# A nanobody for the Macrococcus YpoC-like domain-containing protein

Target sequence: MQAEEWFSMKETELDKLADSKHLHQEEGVQLIAEYRIALLEMMFEINDRRTVNLSELSELEYKPLNVVERVDYFSQNKFHFMRYQQMKTMRQELKKLKAVMEIRKKRKI

Starting nanobody: QVQLAETGGGLVQPGGARTLSCAASESLKRIILMGWYRQAPGKPRELVAEIINETDTIYGDSLKGRFTISRDNAANTVNLQMNNLAPEDTALYYCNAFPKPDKPVKLYWGQGTQVTVSS

Here is the predicted structure of the unmutated complex.
């Protein structure tokens, strides 16, 4: 059910907080933290890795550009509006990478 | 649902050390991430340290080297060793966790433990 429905629901909540400038408050901090780890899980799942391991970011076959620097930026607990917007951008990149991965898996049988 | 209990807070002299401990109601093997945040009066809650699975650690700005997060699977705790404490480290320290079978994905928080560094 799943990852896409969850992300859509959380983005609805986070977008409301961003629009009202409340991302820095307790609910916003919690939702951003949830979004960040879900994003990392998605990235590693696309690469058939069961465990998130940040030292492996540069070695992933399906990875966003500048992934190490961007994940480091997201992991700092500040600049909440900007890091949320950039995490949404990365989520869209991961959707494209997942589609590429699924096409390649079907052809490699 | 994960329940978290922090211990180890209290009053500390400047330059002192303290270890915070966070016990989880579920096995740490079922938890993707555990971490520590802190909130000083009038300031937003900020990252102190987190450990993802067993190996990946992230520290807040300028805390690496003074603070060390570690995982104790036998005690089912995540510990925060804090060294060379200063008055600016005074805050309410919160443990948090992401459990592995997480549909939905949810971050759980403890009640917090106060660390006060006397001036």
């Amino acid at each position: 059910m799943q990852a896409e429905e969850w992300f859509s629901m959380k983005e609805t909540e986070l977008d409301k907080l961003a629009d009202s400038k409340h991302l820095h408050q307790e609910e916003g901090v919690q939702l951003i933290a949830e979004y960040r780890i879900a994003l990392l899980e998605m990235m590693f799942e696309i690469n058939d890795r069961r465990t998130v391991n940040l030292s492996e970011l540069s070695e992933l076959e399906y990875k966003p550009l500048n992934v190490v620097e961007r994940v480091d930026y997201f992991s700092q607990n500040k600049f909440h509006f900007m890091r949320y917007q950039q995490m949404k951008t990365m989520r869209q990149e991961l959707k494209k990478l997942k589609a590429v991965m699924e096409i390649r898996k079907k052809r490699k049988i | 649902q994960v329940q978290l209990a922090e211990t180890g807070g209290g009053l500390v002299q400047p330059g002192g050390a303290r270890t915070l401990s966070c016990a989880a109601s579920e096995s740490l093997k079922r938890i993707i991430l555990m971490g520590w945040y802190r909130q000083a009066p009038g300031k937003p809650r900020e990252l102190v340290a987190e450990i993802i699975n067993e190996t990946d650690t992230i520290y807040g700005d300028s805390l690496k080297g003074r603070f060390t997060i570690s995982r104790d699977n036998a005690a089912n705790t995540v510990n925060l060793q804090m060294n060379n404490l200063a008055p600016e480290d005074t805050a309410l320290y919160y443990c948090n966790a992401f459990p592995k079978p997480d549909k939905p994905v949810k971050l759980y928080w403890g009640q917090g433990t106060q660390v006060t560094v006397s001036s």

The site on this YpoC-like domain-containing protein includes its N-terminus, the helix spanning Gln30 to Glu41, and the stretches Thr51 to Leu54 and Asp72 to Lys78. All structures and binding effects here are predictions, not experimental findings.

Numbering is sequential along each chain, with no antibody scheme. Every mutation is in the binder, and each variant is made from and compared with the template, the best design so far.

## The CDR2 and CDR3 loops

Do Asn53→Ile and Val105→Phe improve recognition of the target? No, predicted recognition worsens. Both add hydrophobic surface, in CDR2 and CDR3 respectively, but neither the starting design nor this variant docks reliably, so contacts cannot explain the result.

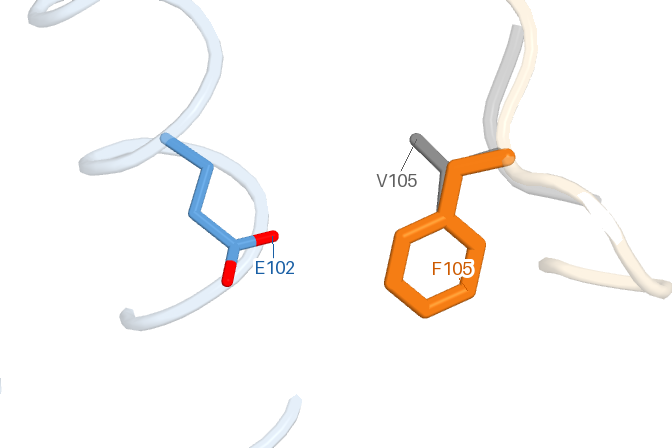
Val105→Phe near target Glu102, with the old binder overlaid on the new pose, the old side chain gray, the new one orange and target residues blue. Throughout, dashed lines are the polar contacts of just the one model drawn; the discussion ignores those that don't recur across predictions.

Is there any binding benefit from Phe98→Pro with Leu107→Val? None; the pair is a predicted liability. CDR3 loses an aromatic ring and a backbone NH, though with the pose still uncertain, the cause is unknown.

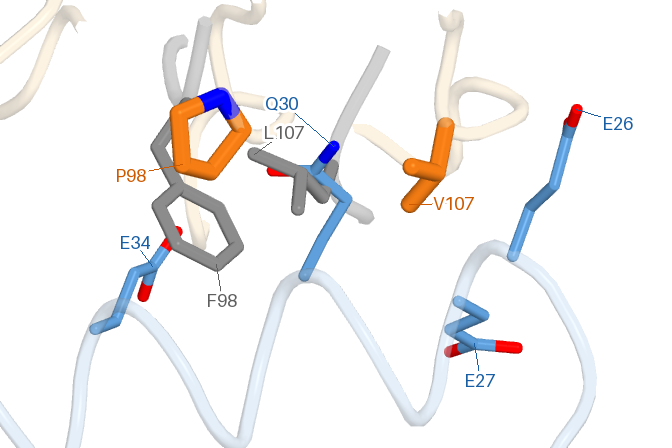
Phe98→Pro and Leu107→Val, overlaid on the new pose, with target Glu26, Glu27, Gln30 and Glu34.

Do Pro104→Leu and Leu107→Thr make a better or a worse binder? A worse one, as modelled. They free one CDR3 position from proline's ring and make another more polar, again without a dependable pose to interpret.

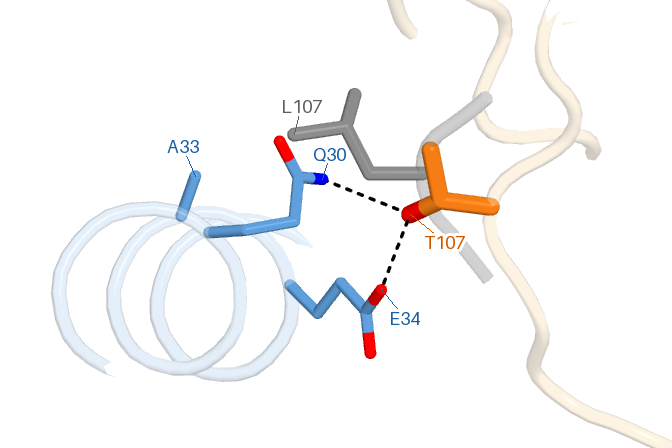
Leu107→Thr with target Gln30, Ala33 and Glu34.

Does Asp102→Asn improve recognition? Yes, predicted recognition improves, and this variant becomes the template. The binder now has a credible pose, in which Asn102 grazes target Ile37 and Glu41. Asparagine keeps aspartate's shape without its charge, which may ease repulsion from this acidic helix.

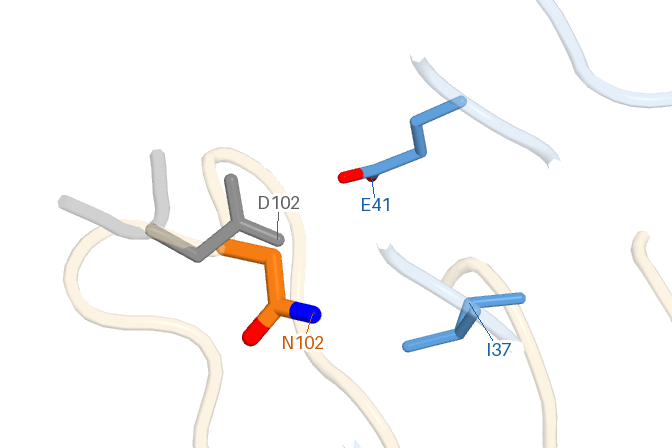
Asp102→Asn with target Ile37 and Glu41.

## The target's central helix and its flanks

Is anything gained from Ile52→Phe with Lys106→Arg? Yes, a predicted benefit, and both are kept. Ile52 rests against target Val52 and Leu54, while the larger ring also reaches Ile37 and Leu40, spanning a hydrophobic patch. Binder Asn53 gains a hydrogen bond to target Asn53. Arg106, like the lysine, only brushes target Glu34, so the ring seems the likelier cause, though neither mutation is tested alone.

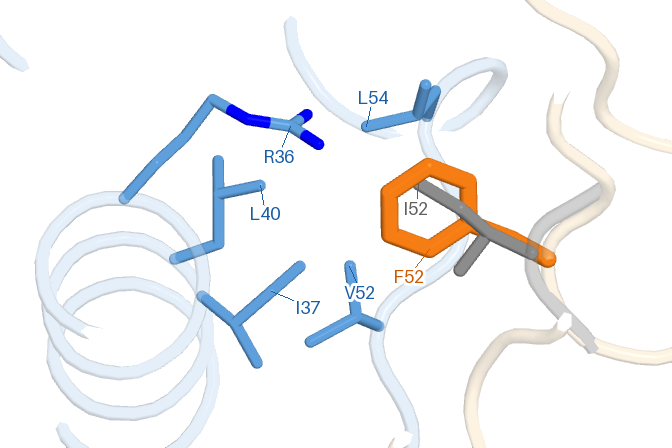
Ile52→Phe with target Arg36, Ile37, Leu40, Val52 and Leu54.

Is the binder better or worse with Pro104→Phe and Val105→Pro? Better, by prediction, and both join the template. Pro104 has no lasting contact, whereas Phe104 lies against target Met1, Gln2, Ala3 and Trp6. Position 105 keeps target Trp6 and trades Glu34 for Ile37 and Ala38. Elsewhere the binder gains contacts with target Gln76 and Asn77 and loses one with His24. The ring plausibly covers nonpolar surface while proline steadies the loop.

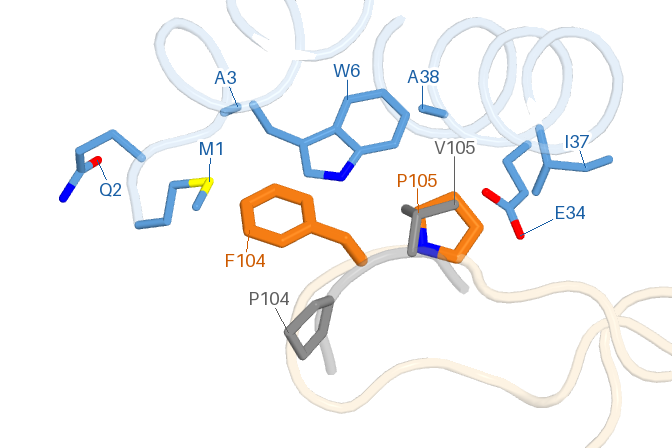
Pro104→Phe and Val105→Pro with target Met1, Gln2, Ala3, Trp6, Glu34, Ile37 and Ala38.

Do Asn53→Asp and Leu107→Phe improve recognition? No, predicted recognition worsens sharply, and no reliable pose remains. In the template, Asn53 hydrogen-bonds to target Asn53 and the Val52 backbone, while Leu107 bonds through its backbone to target Gln30 and Glu34. Added charge or added bulk could upset these contacts.

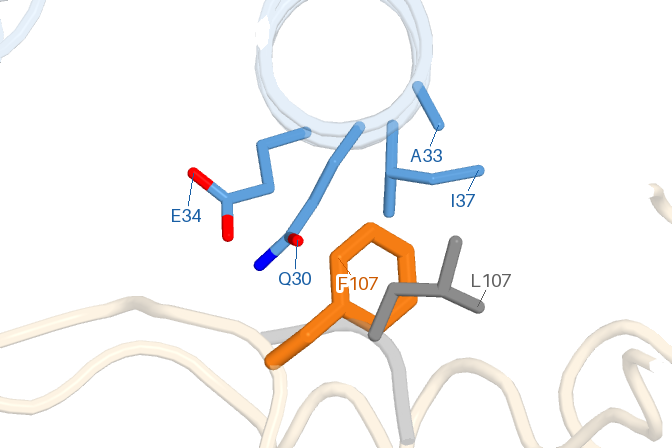
Leu107→Phe with target Gln30, Ala33, Glu34 and Ile37.

Any binding benefit from Asn53→Gly with Phe104→Trp? None; they are a large predicted liability, and the docking becomes uncertain. Glycine has no side chain to make asparagine's hydrogen bonds, and tryptophan may fit the target's N-terminus poorly. Either could be responsible.

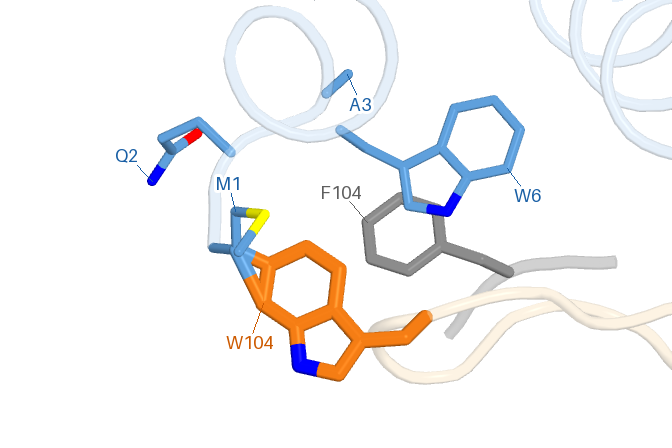
Phe104→Trp with target Met1, Gln2, Ala3 and Trp6.

Do Ile32→Glu and Phe104→Ser give a better or a worse binder? A far worse one, as computed. In CDR1, Ile32 only skims target Glu41. Glutamate gains a hydrogen bond to the target's Val52 backbone but brings a like charge close to Glu41. Ser104 loses the ring's N-terminal contacts, and framework contacts with target Gln76 and Asn77 disappear. Repulsion and lost packing may both contribute.

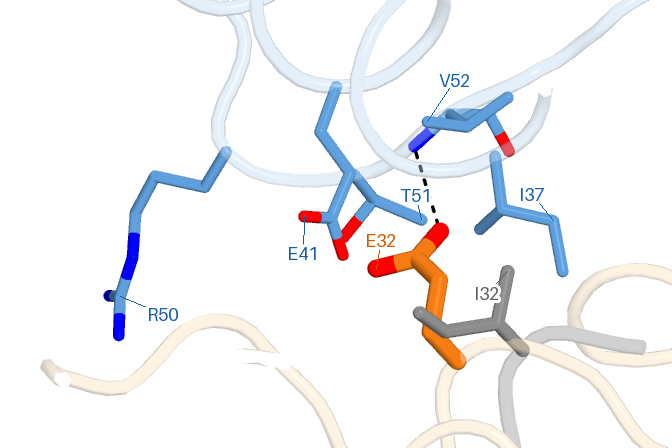
Ile32→Glu with target Ile37, Glu41, Arg50, Thr51 and Val52.

Does recognition improve with Asn53→Ser and Phe104→Tyr? No, it is predicted to fall steeply. Ser53 makes only glancing contacts where asparagine makes hydrogen bonds, and Tyr104 retains just Met1 of the target's N-terminal patch. Serine may be too short, and tyrosine's hydroxyl may displace the ring.

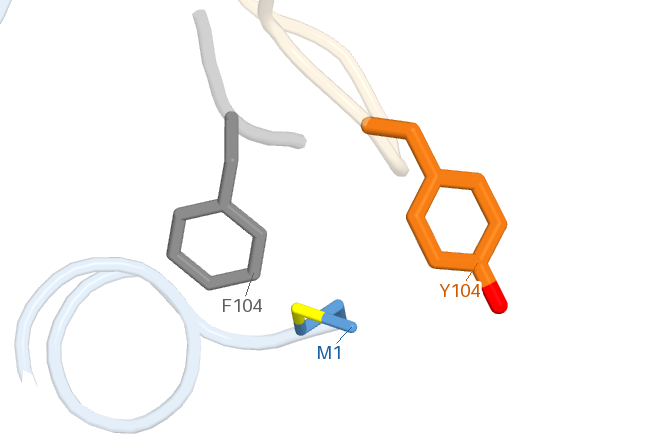
Phe104→Tyr, overlaid on the new pose, with target Met1.

## CDR2 beside target Leu54

Is there any benefit from Asp56→Ser? None; it is a predicted liability. Asp56 hydrogen-bonds to the backbone of target Leu54 and Ser55. Serine keeps the first bond and swaps the second for one to target Asn53. Binder Phe52 and Pro105 lose target Ile37, and binder Phe98 loses target Ala33, so looser packing on the helix may be the cost.

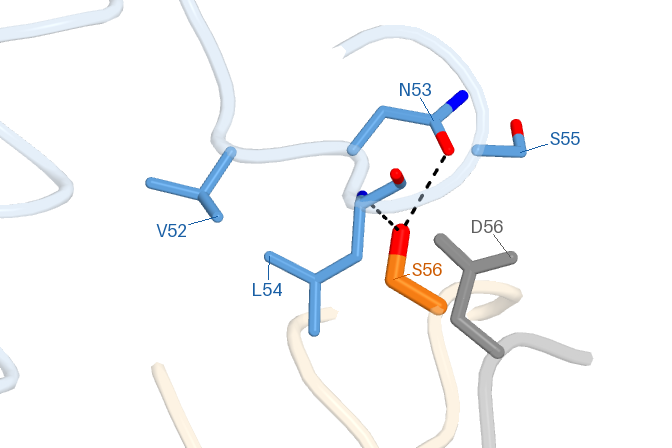
Asp56→Ser with target Val52, Asn53, Leu54 and Ser55.

Does Asp56→Ser together with Lys103→Gly make a better or a worse binder? A better one, as modelled, and both are carried forward. Ser56 touches target Asn53 and keeps the bond to the Leu54 backbone. Binder Lys100 gains a salt bridge to target Glu41, while binder Trp109 loses a hydrogen bond to target Gln30. Since Ser56 alone fares worse, Gly103 makes the difference, although neither residue at 103 has a steady target contact. Glycine's flexibility may let CDR3 bring Lys100 into place.

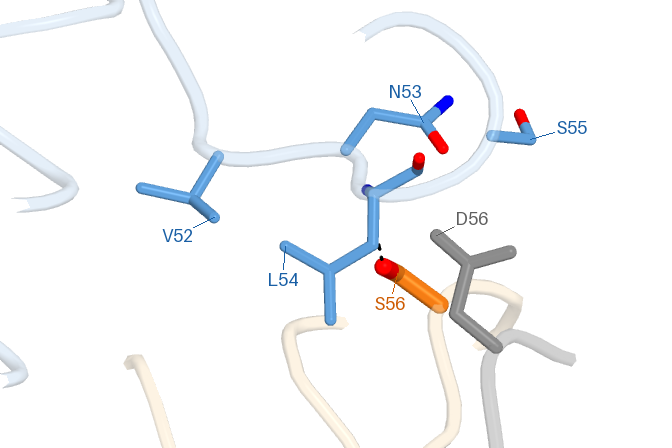
Asp56→Ser in the paired variant, with target Val52, Asn53, Leu54 and Ser55.

## Along the helix and toward target Ser75

Do Pro101→Glu and Leu107→Ala improve recognition? No, predicted recognition worsens. Ala107 preserves leucine's backbone hydrogen bonds and packing with target Gln30 and Glu34, and position 101 has no steady contact either way. Binder Lys100 stops packing against target Glu41. The contacts explain little, though a looser, more acidic loop may suit this helix less.

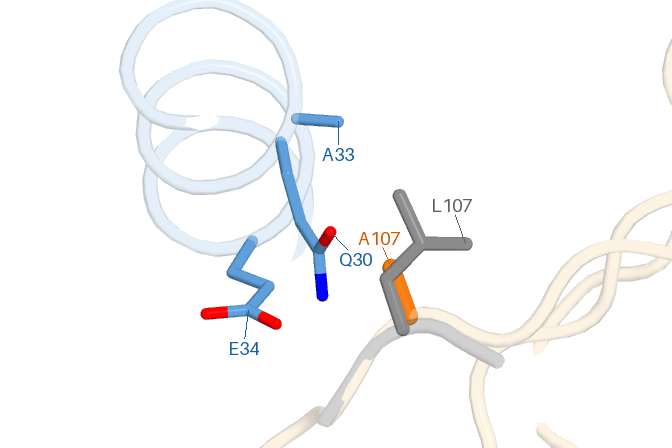
Leu107→Ala with target Gln30, Ala33 and Glu34.

Any binding benefit from Ile58→Thr with Leu107→Ala? Neither benefit nor harm is predicted, and the template stays. Ile58 sits against target Leu54 and Ser75, which threonine merely grazes. Ala107 keeps the backbone bond to target Glu34 but loses that to Gln30. New contacts from binder Ser56 to target Asn53 and Leu54 may compensate.

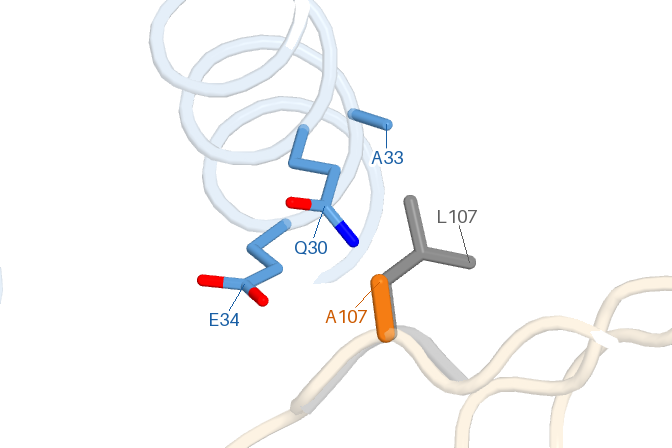
Leu107→Ala in this variant, with target Gln30, Ala33 and Glu34.

Is the binder better or worse with Ile58→Thr and Phe98→Val? Worse, by prediction. Thr58 trades packing for a hydrogen bond to target Ser75. Phe98 covers target Ala33, Glu34 and Ile37, but valine reaches only Ile37. Binder Lys100 loses its salt bridge, though binder Arg45 gains one to target Glu26. Thr58 is tolerated in the previous variant, so the missing ring is the likelier cause.

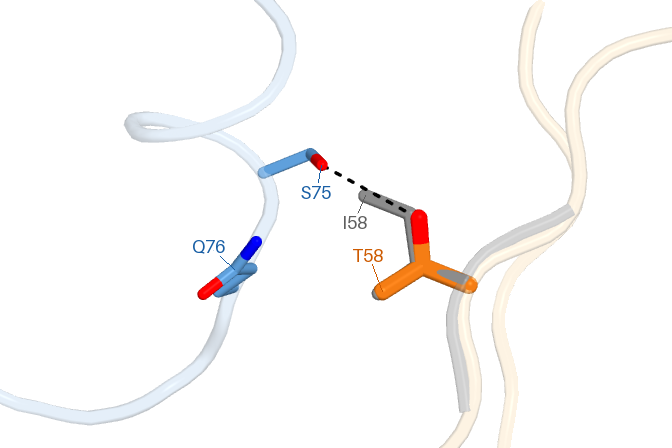
Ile58→Thr, overlaid on the new pose, with target Ser75 and Gln76.

Do Ser56→Pro and Pro105→Lys improve recognition? No, predicted recognition is far worse. Proline cannot donate a hydrogen bond, and position 56 loses its hold on the target's Leu54 backbone. Lys105 contacts target Trp6 and forms a salt bridge with Glu41, but gives up proline's packing against Glu34, Ile37 and Ala38. The pose shifts, suggesting that a new charge pair cannot make up for altered loop shapes.

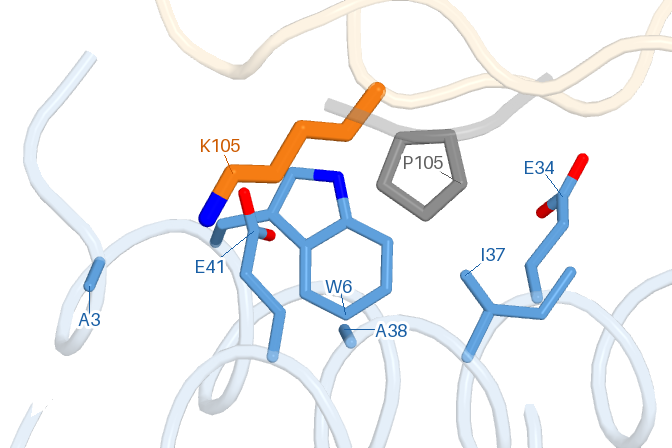
Pro105→Lys with target Ala3, Trp6, Glu34, Ile37, Ala38 and Glu41.

Is anything gained from Ile32→Phe with Phe104→Thr? No, the pair is a predicted liability. Phe32 adds target Ile37 and Val52 to isoleucine's contact with Glu41, but binder Phe52 loses target Ile37, perhaps through crowding. Thr104 gives up target Met1, Ala3 and Trp6, a loss the new packing may not repay.

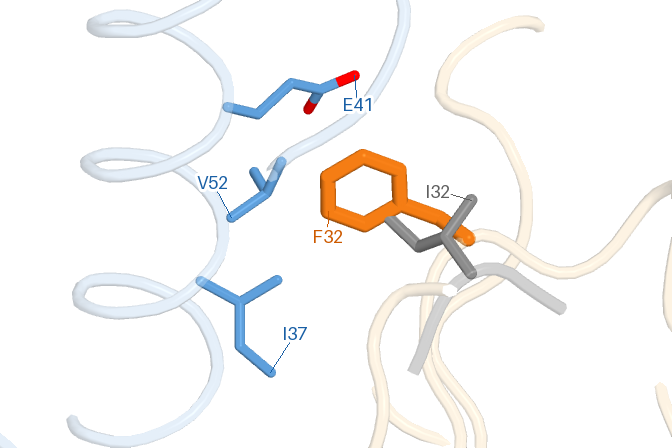
Ile32→Phe with target Ile37, Glu41 and Val52.

## The whole interface

The best design carries Ile52→Phe, Asp56→Ser, Asp102→Asn, Lys103→Gly, Pro104→Phe, Val105→Pro and Lys106→Arg. It is predicted to bind far better than the start, with a confidently modelled interface.

Its sequence: QVQLAETGGGLVQPGGARTLSCAASESLKRIILMGWYRQAPGKPRELVAEIFNETSTIYGDSLKGRFTISRDNAANTVNLQMNNLAPEDTALYYCNAFPKPNGFPRLYWGQGTQVTVSS

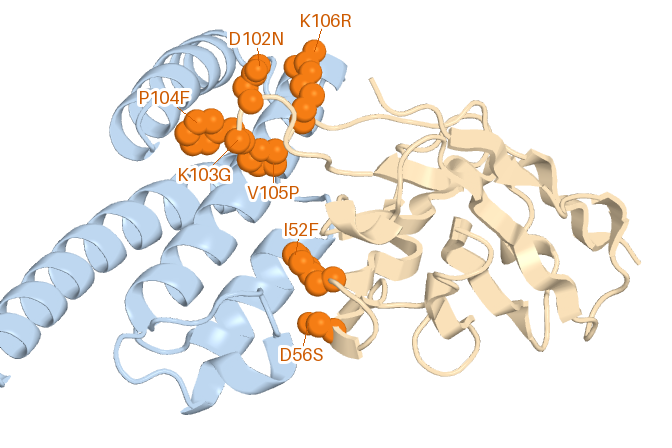
The final complex, with the target pale blue, the binder pale orange and side chains that differ from the start as orange spheres.

The predictions favor a hydrophobic core around target Ile37, built from binder Leu33, Phe52, Phe98 and Pro105, with Phe104 covering the target's N-terminus. They favor complementary charges around it: binder Lys100, Arg106, Glu50 and Asp61 pair with target Glu41, Glu34, Arg36 and Lys78, respectively. The binder's polar Asn53 and Ser56 hydrogen-bond to the target backbone, though Ser56 is favored only alongside Gly103. The binder's own backbone holds target Gln76 and Asn77 and, at position 107, target Gln30 and Glu34.

The predictions argue against adding acidic residues near target Glu41, and against replacing binder Asn53, Phe98, Phe104 or Pro105. Every variant that replaces one of these fares worse, even with another aromatic at 104, although each also carries a second mutation that may share the blame.